# Side-chain changes in a minibinder against a Streptomyces SsgA family regulator

The binder covered a stretch of β-sheet and its bordering loops on the SsgA family sporulation/cell division regulator from Streptomyces. Valines, a tryptophan and a cysteine made this surface partly nonpolar, while a glutamate lay within the sheet and the loops carried aspartates and an arginine.

Target sequence: MSPAVEQPVEESVEQPPGQLVEQPAKARLITDAPQSRPVTVTLRHDGADPGTVRIAFPPEVSADGDEVVWAFARTLLETGLRQPAGDDGDDVQVWPCGRAQTVMEFHSPDGVAVVQFDSAPLRRFLASTYAREERAEGGLVHRA

Starting design, a helical minibinder of 64 residues: NYEDMYRLLAKAFLSMAKGMDEEEKREAAEQALRYRERRVRKKNDERYERGYEEMRRLVLAAVA

Predicted structure:
Amino acid sequence: MSPAVEQPVEESVEQPPGQLVEQPAKARLITDAPQSRPVTVTLRHDGADPGTVRIAFPPEVSADGDEVVWAFARTLLETGLRQPAGDDGDDVQVWPCGRAQTVMEFHSPDGVAVVQFDSAPLRRFLASTYAREERAEGGLVHRA
Amino acid sequence: NYEDMYRLLAKAFLSMAKGMDEEEKREAAEQALRYRERRVRKKNDERYERGYEEMRRLVLAAVA
């Protein structure tokens, strides 16, 4: 096996090379309208930047018609799933609401987006980022 | 603006509370309001205070 050799990637590859995690997540955007607006976001983590998570909002919910990506600390998401997390000047705040749901707030000069998520997919996303890292680096240590 | 933010946060809570039992609602409300109270006190700004008071009123009414 030649781990350093560049080879053409099979078109049916189901997941990226061992450093990337991407998962869709259903969310609801809370607005002034009577009903929240359903949206599917993309949760991203790049093992090359392990302390950061990213949430990408699709073009249809952006004022500019472009994908909007928010980057923030993985530990902020991790903590925010258990108790409210954020600090003065943070553009992102995360807090659990009940046993099954989590709210994220995205603050910009133009206002705040308030977004509701199911907590379980967020927990699974975090677990996937740590499991990917363990396989890439720490799995050999456990055999010693 | 800040008052709009607290209105949206209250709306988010009320939406999620529909799926909670009474104990879960009370616990979630207490946690959310305690967190927001701490942040409002740090800001020391009347607009934040008004927004928080309205949010508190709506949330407490929903769990009463």

All structures and outcomes were computed rather than measured, with each effect judged by comparing predicted interfaces. Every mutant was made from the current lead, initially the starting design, and compared with it.

## L8V, D21E and A28Y

Computed binding fell sharply with L8V, D21E and A28Y. In the current lead, L8 lay against target I30, T31 and V114, D21 paired with target R99, and A28 touched target C97. The mutant could not be placed reliably, so its contacts offered no explanation.

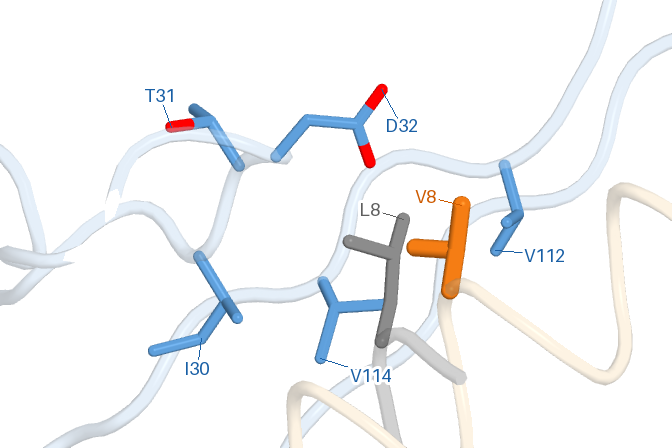
L8V near target I30, T31 and V114, with the old side chain gray, the new one orange and target residues blue. Throughout, dashed lines are the polar contacts of just the one model drawn; the text counts only contacts that most of the models share.

## L8F, E24Y, Y35F and R39V

Combining L8F, E24Y, Y35F and R39V made the design far less likely to bind, by the model. F8 met target D32 in place of leucine's largely nonpolar partners. Y24 still touched target R99 but lacked glutamate's salt bridge and backbone hydrogen bond, and F35 could not hydrogen-bond to target Q93. Any of these losses may have contributed.

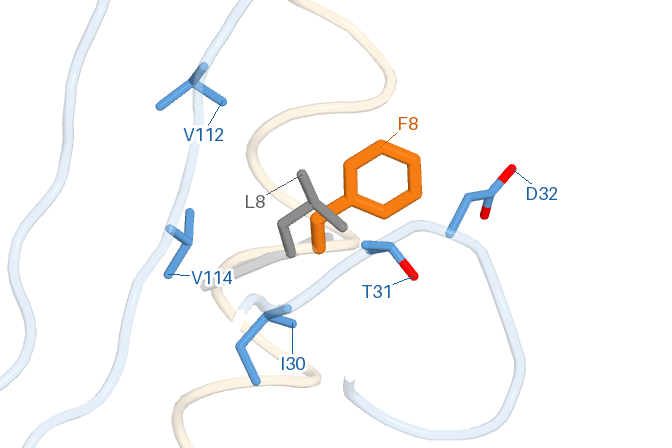
L8F beside target I30, D32 and V114.

## S15D, E24K, R39Q and K42Y

The changes S15D, E24K, R39Q and K42Y sent computed binding steeply down. Positions 24 and 42 lost their salt bridges to target R99 and D88, respectively, although Q39 hydrogen-bonded to target Q93. Binder D21 also let go of target R99, whose positive charge plausibly repelled the new lysine.

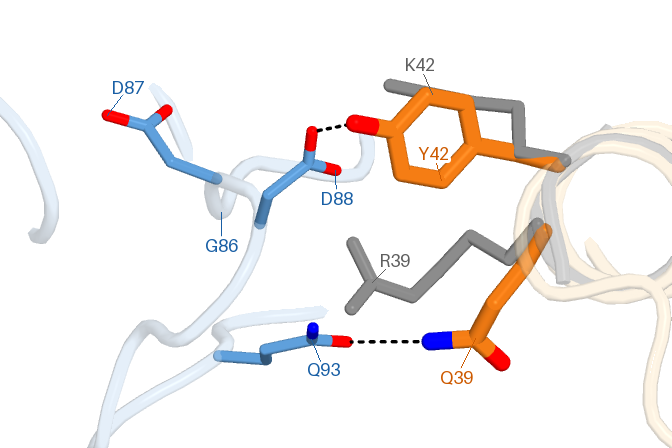
R39Q and K42Y with target D88 and Q93.

## L9Y, A32L and Y52F

With L9Y, A32L and Y52F, computed binding went up, and this mutant became the current lead. Y9, in the first helix, kept leucine's contacts with target E105 and V114 and added a hydrogen bond to that glutamate. L32, in the second helix, offered target W95 more nonpolar surface than alanine had. F52 made no lasting target contact, so the other two changes were likelier contributors, though neither was isolated.

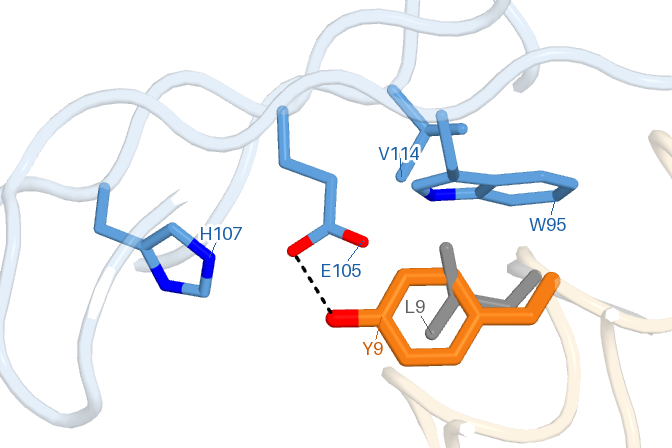
L9Y among target W95, E105 and V114.

## Y9D, E23L and R36H

Computed binding held roughly steady after Y9D, E23L and R36H, and the current lead was retained. D9 touched target W95 but put a negative charge near target E105, while H36 lost arginine's salt bridge to that residue. Position 23 stayed off the interface. New contacts from binder M5 and M16 may have offset the unfavorable charge.

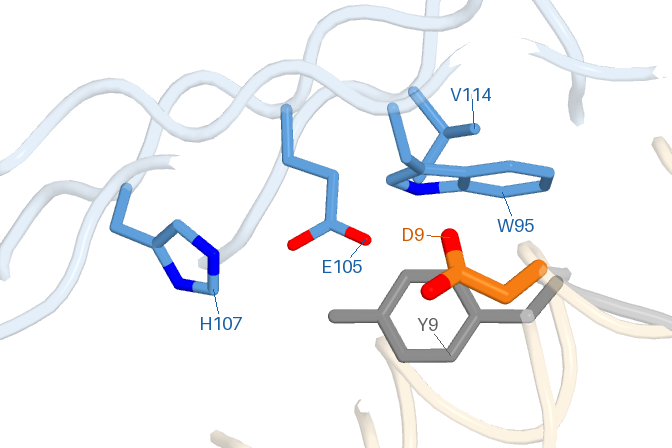
Y9D next to target W95 and E105.

## M5A, A12F, R36F and K42P

By the model, the mutant carrying M5A, A12F, R36F and K42P was much less likely to bind. A5 no longer reached target V112, and F36 traded the salt bridge with target E105 for contact with target W95. F12 reached target Q116, but neighboring binder residues L8 and K11 lost contacts, suggesting that the ring displaced the first helix.

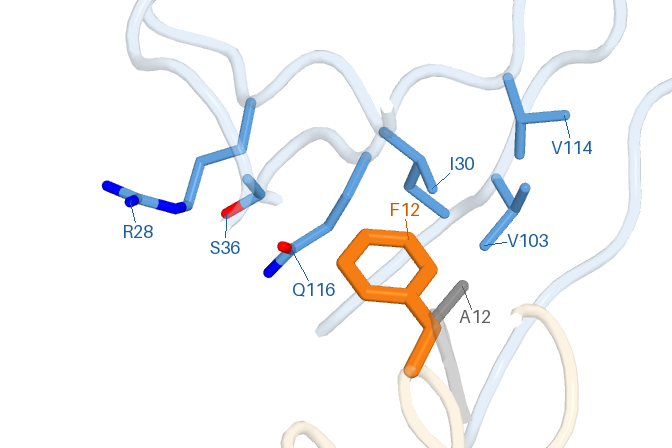
A12F with target I30, V103 and Q116.

## R7K, L32F and R36Q

R7K, L32F and R36Q left computed binding about where it was and were not kept. K7 lost a marginal contact with target D32, and F32 rested on target W95 as leucine had. Q36 gave up the salt bridge to target E105, but binder R39 took over that pairing, possibly compensating.

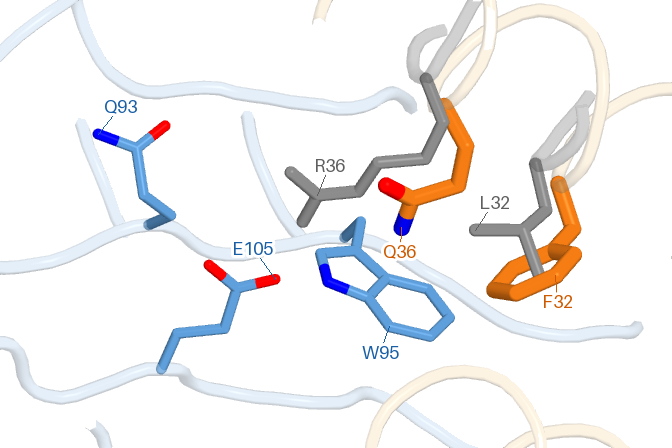
R36Q and L32F beside target Q93, W95 and E105.

## M5N, Y9H, A12F and F13V

A large drop in computed binding followed M5N, Y9H, A12F and F13V. N5 still met target V112, and H9 preserved the hydrogen bond to target E105. However, V13 lost phenylalanine's contact with target C97, and as F12 spread onto target V103 and Q116, binder K11 again came off target I30. Crowding at position 12 was a plausible cause.

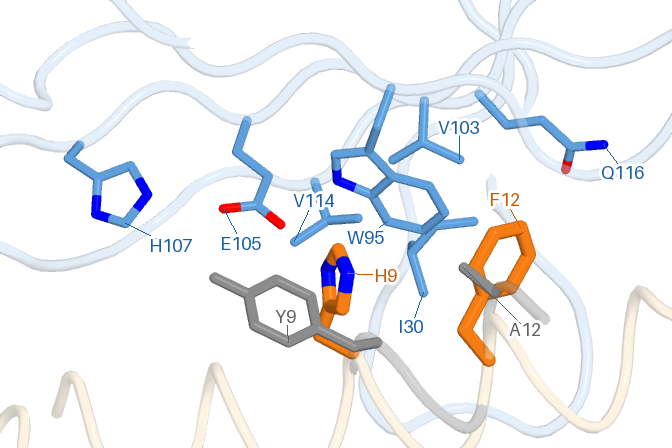
Y9H and A12F near target I30, V103, E105 and Q116.

## L8Y, Y9Q, S15T and E24W

The model rated the design with L8Y, Y9Q, S15T and E24W far less likely to bind. The changes replaced a leucine and a tyrosine that both lay on target V114, and removed a negative charge facing target R99. No dependable arrangement emerged, leaving the new contacts unknown.

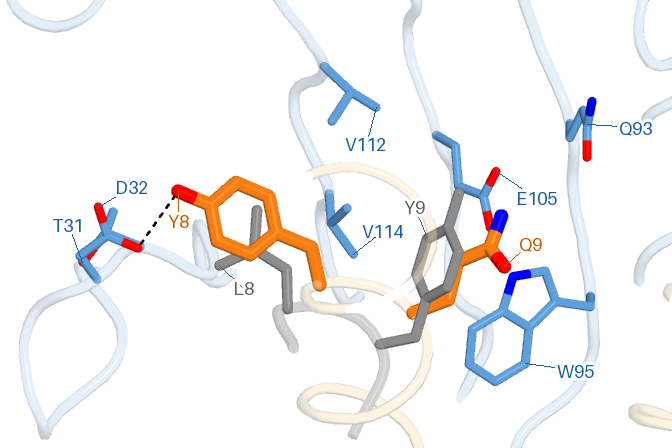
L8Y and Y9Q with target T31, E105 and V114.

## L8R, K11R and M16A

L8R, K11R and M16A made little difference to computed binding, so the current lead stood. R8 stayed against target I30 and V114, presumably through its aliphatic stem, and added a salt bridge to target D32 and a hydrogen bond to the backbone of target V112. R11 kept only part of lysine's backbone bonding, and A16 still touched target C97 and Q101 but no longer V103 or Q116. Gains and losses may have balanced.

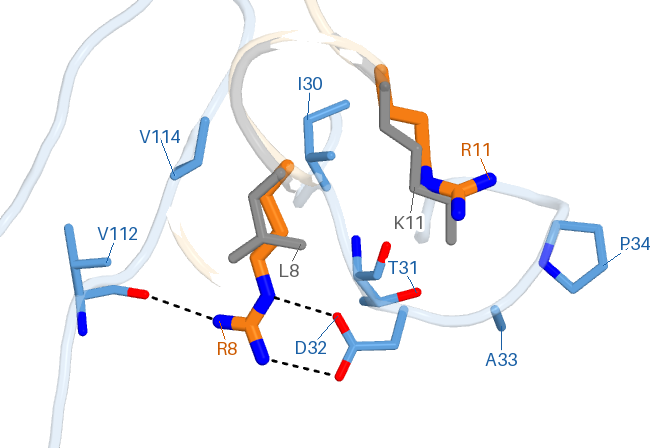
L8R and K11R beside target I30, T31, D32 and V112.

## L32I, R36Y and R39V

After L32I, R36Y and R39V, the design was about as likely to bind, by the model, and was set aside. I32 touched target P84 as well as W95, and Y36 hydrogen-bonded to target E105. V39 lost arginine's links to target G86, D88 and Q93, which suggested that they were dispensable in this combination.

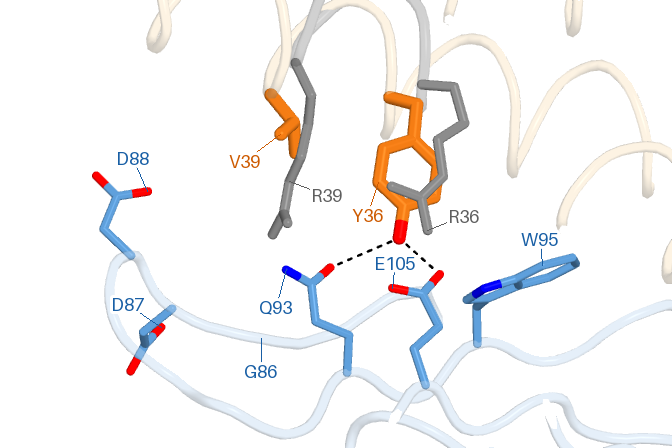
R39V and R36Y near target D88, Q93 and E105.

## Y9R, A12I, D21N and E24K

Computed binding went far down with Y9R, A12I, D21N and E24K. R9 formed salt bridges to target D88 and E105, but N21 and K24 both lost hold of target R99. I12 reached target W95 and V114 while binder L8 lost its packing. The new interactions apparently could not repay these losses.

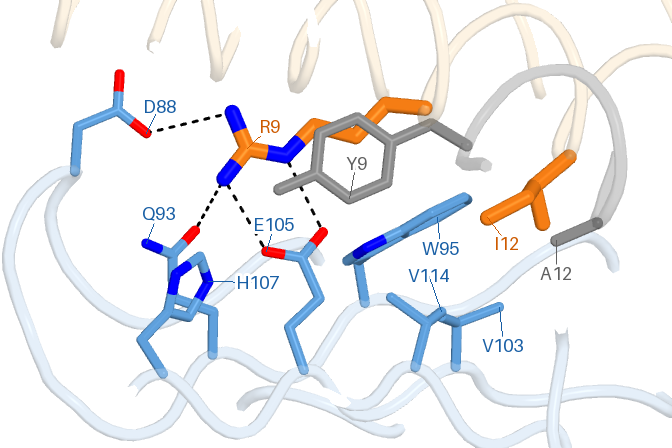
Y9R and A12I among target D88, W95, E105 and V114.

## K11R, F13W and L32R

Introducing K11R, F13W and L32R greatly lowered computed binding. The original side chains had engaged the target's T31–A33 backbone, C97 and W95, respectively, but the mutant's position was too uncertain to interpret. Because K11R had been tolerated earlier, added bulk at 13 or charge at 32 seemed the likelier cause.

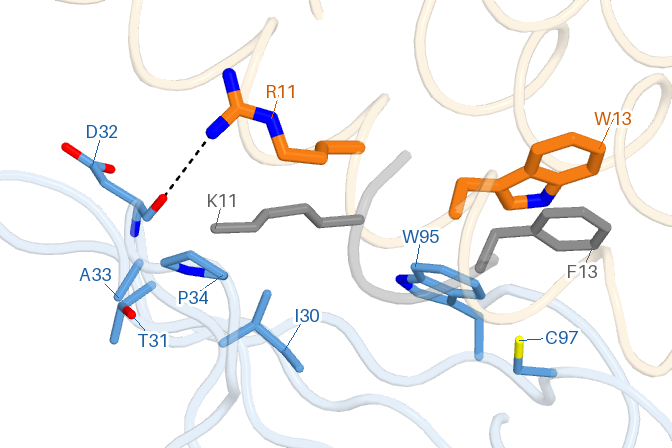
K11R and F13W with target T31, D32, W95 and C97.

## M5F, L8M, E23W and K42R

The mutant with M5F, L8M, E23W and K42R was less likely to bind, by the model. F5 added contact with target G111, W23 grazed target R99, and R42 paired with target D88. M8 retained target I30 and T31 but lost V114, a nonpolar contact that may have mattered more than these peripheral additions.

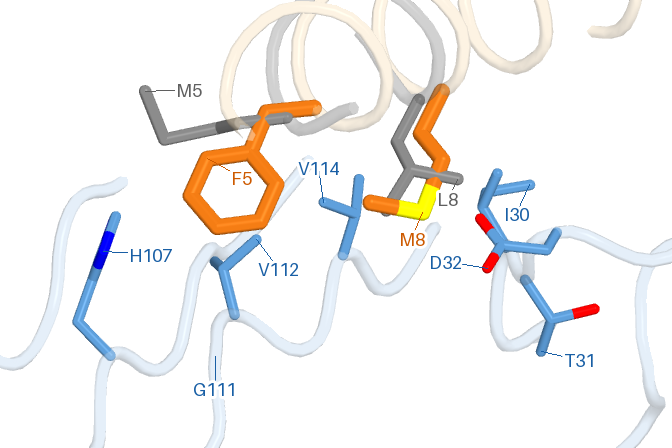
L8M and M5F near target I30, G111, V112 and V114.

## Y2K, M16A, Q31M and R36Q

Computed binding rose with Y2K, M16A, Q31M and R36Q, and all four passed into the current lead. M31 extended from target P84 to P96, a suitable pair of nonpolar rings for methionine. A16 withdrew from target V103 and Q116, and binder A12 now met that valine. Q36 held target E105 by a hydrogen bond instead of a salt bridge, while K2 stayed clear of the target. M16A and R36Q had each appeared in neutral mutants, which hinted at a role for Q31M without isolating it.

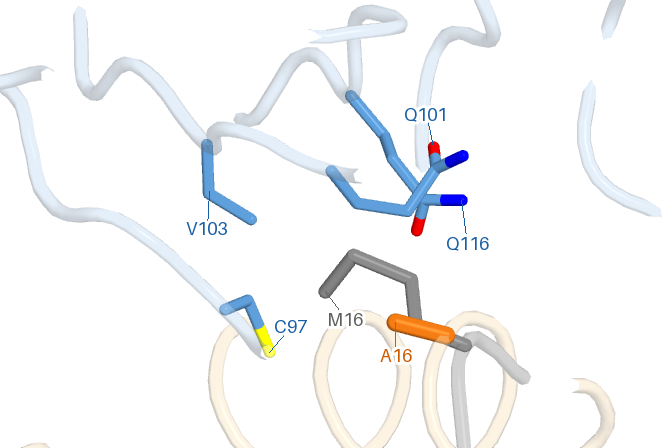
M16A beside target C97, Q101, V103 and Q116.

## Y9L, Q36N and R39K

Y9L, Q36N and R39K brought computed binding down. L9 kept tyrosine's packing partners, but neither it nor the shorter N36 hydrogen-bonded to target E105. K39 still bonded to target Q93 but lacked the salt bridges to target D88 and E105. Stripping that glutamate of several polar partners at once probably contributed.

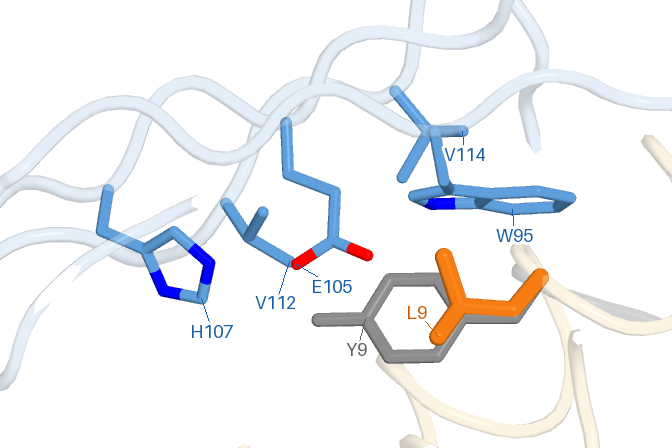
Y9L with target W95, E105 and V114.

## A12Y, A16W and E24D

With A12Y, A16W and E24D, binding became much less likely, by the model. Y12 hydrogen-bonded to target Q116, W16 touched target C97 but not Q101, and D24 lost the salt bridge to target R99. Binder F13 and Y35 also lost contacts, as might happen if two large rings shifted the binder on the sheet.

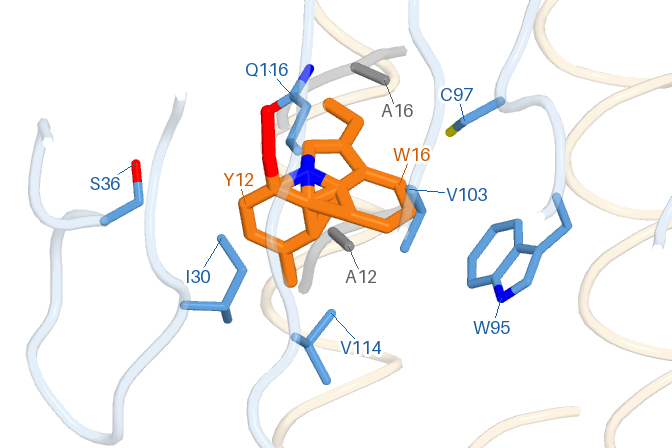
A12Y and A16W near target I30, C97 and Q116.

## S15G, E24D and L32F

Computed binding dropped steeply after S15G, E24D and L32F. D24 kept glutamate's charge but made no lasting contact with target G98 or R99, and binder M20 and M31 lost packing. F32, tolerated earlier, remained on target W95. Aspartate's shorter reach was a plausible cause, although glycine at 15 could also have loosened the first helix.

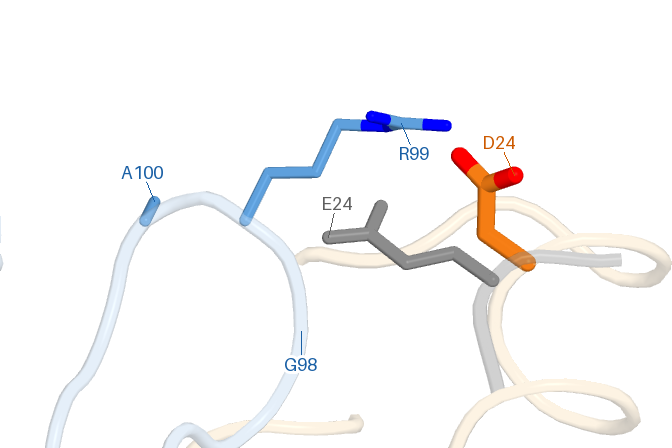
E24D beside target G98, R99 and A100.

## K11R, L32V and Y35G

K11R, L32V and Y35G left computed binding essentially unchanged and were not adopted. R11 kept backbone hydrogen bonds to target D32 and A33, and V32 touched target W95 and C97. G35 gave up nearly all of tyrosine's contacts with the target's P84–G86 loop, Q93 and W95. The contacts did not explain why this cost so little.

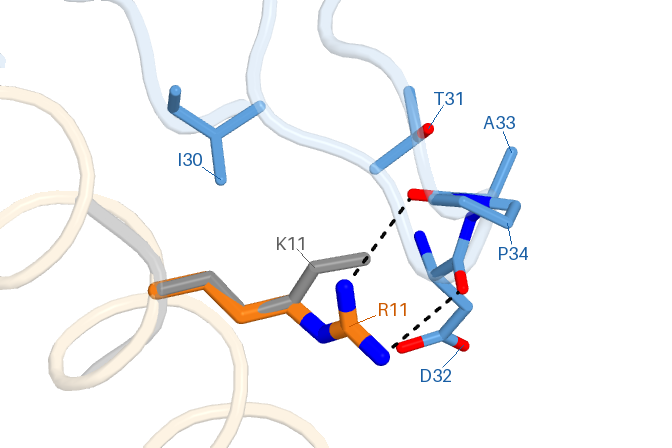
K11R next to target T31, D32 and A33.

## The design carrying Y2K, L9Y, M16A, Q31M, A32L, R36Q and Y52F

The best design joined L9Y, A32L and Y52F with Y2K, M16A, Q31M and R36Q. By the model, it was far more likely to bind than the starting design, and its interface was predicted with confidence.

Final sequence: NKEDMYRLYAKAFLSAAKGMDEEEKREAAEMLLRYQERRVRKKNDERYERGFEEMRRLVLAAVA

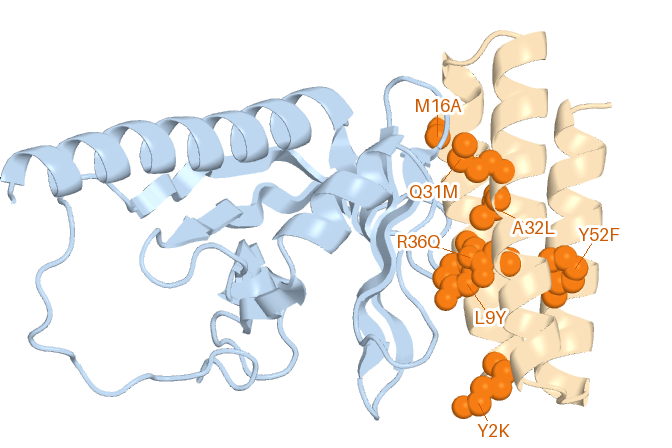
The whole final complex, with the target pale blue, the binder pale orange and side chains that differ from the start as orange spheres.

## What the predictions favored

Because changes always came in groups, these preferences were inferred from recurring patterns. The clearest were glutamate at binder position 24, long enough to engage both the backbone and the charge of target R99, and alanine at 12, close against the sheet. Every mutant that replaced either had much lower computed binding. Alanine also suited position 16.

Over the nonpolar surface, the predictions favored a side chain at binder position 8 that reached both target I30 and V114, as leucine and arginine did, along with phenylalanine at 13 against target C97 and methionine at 31 against target P84 and P96. Position 32 accepted several hydrophobic residues on target W95. Target E105 was best served by polar partners, here binder Y9, Q36 and R39, although each could be replaced in some combination, as could binder Y35.

The predictions argued against bulk at binder position 12, an aromatic ring at 8, and shortening, neutralizing or reversing the charge of E24. More tentatively, they disfavored arginine at 32 and removing all the polar partners of target E105 from the final design.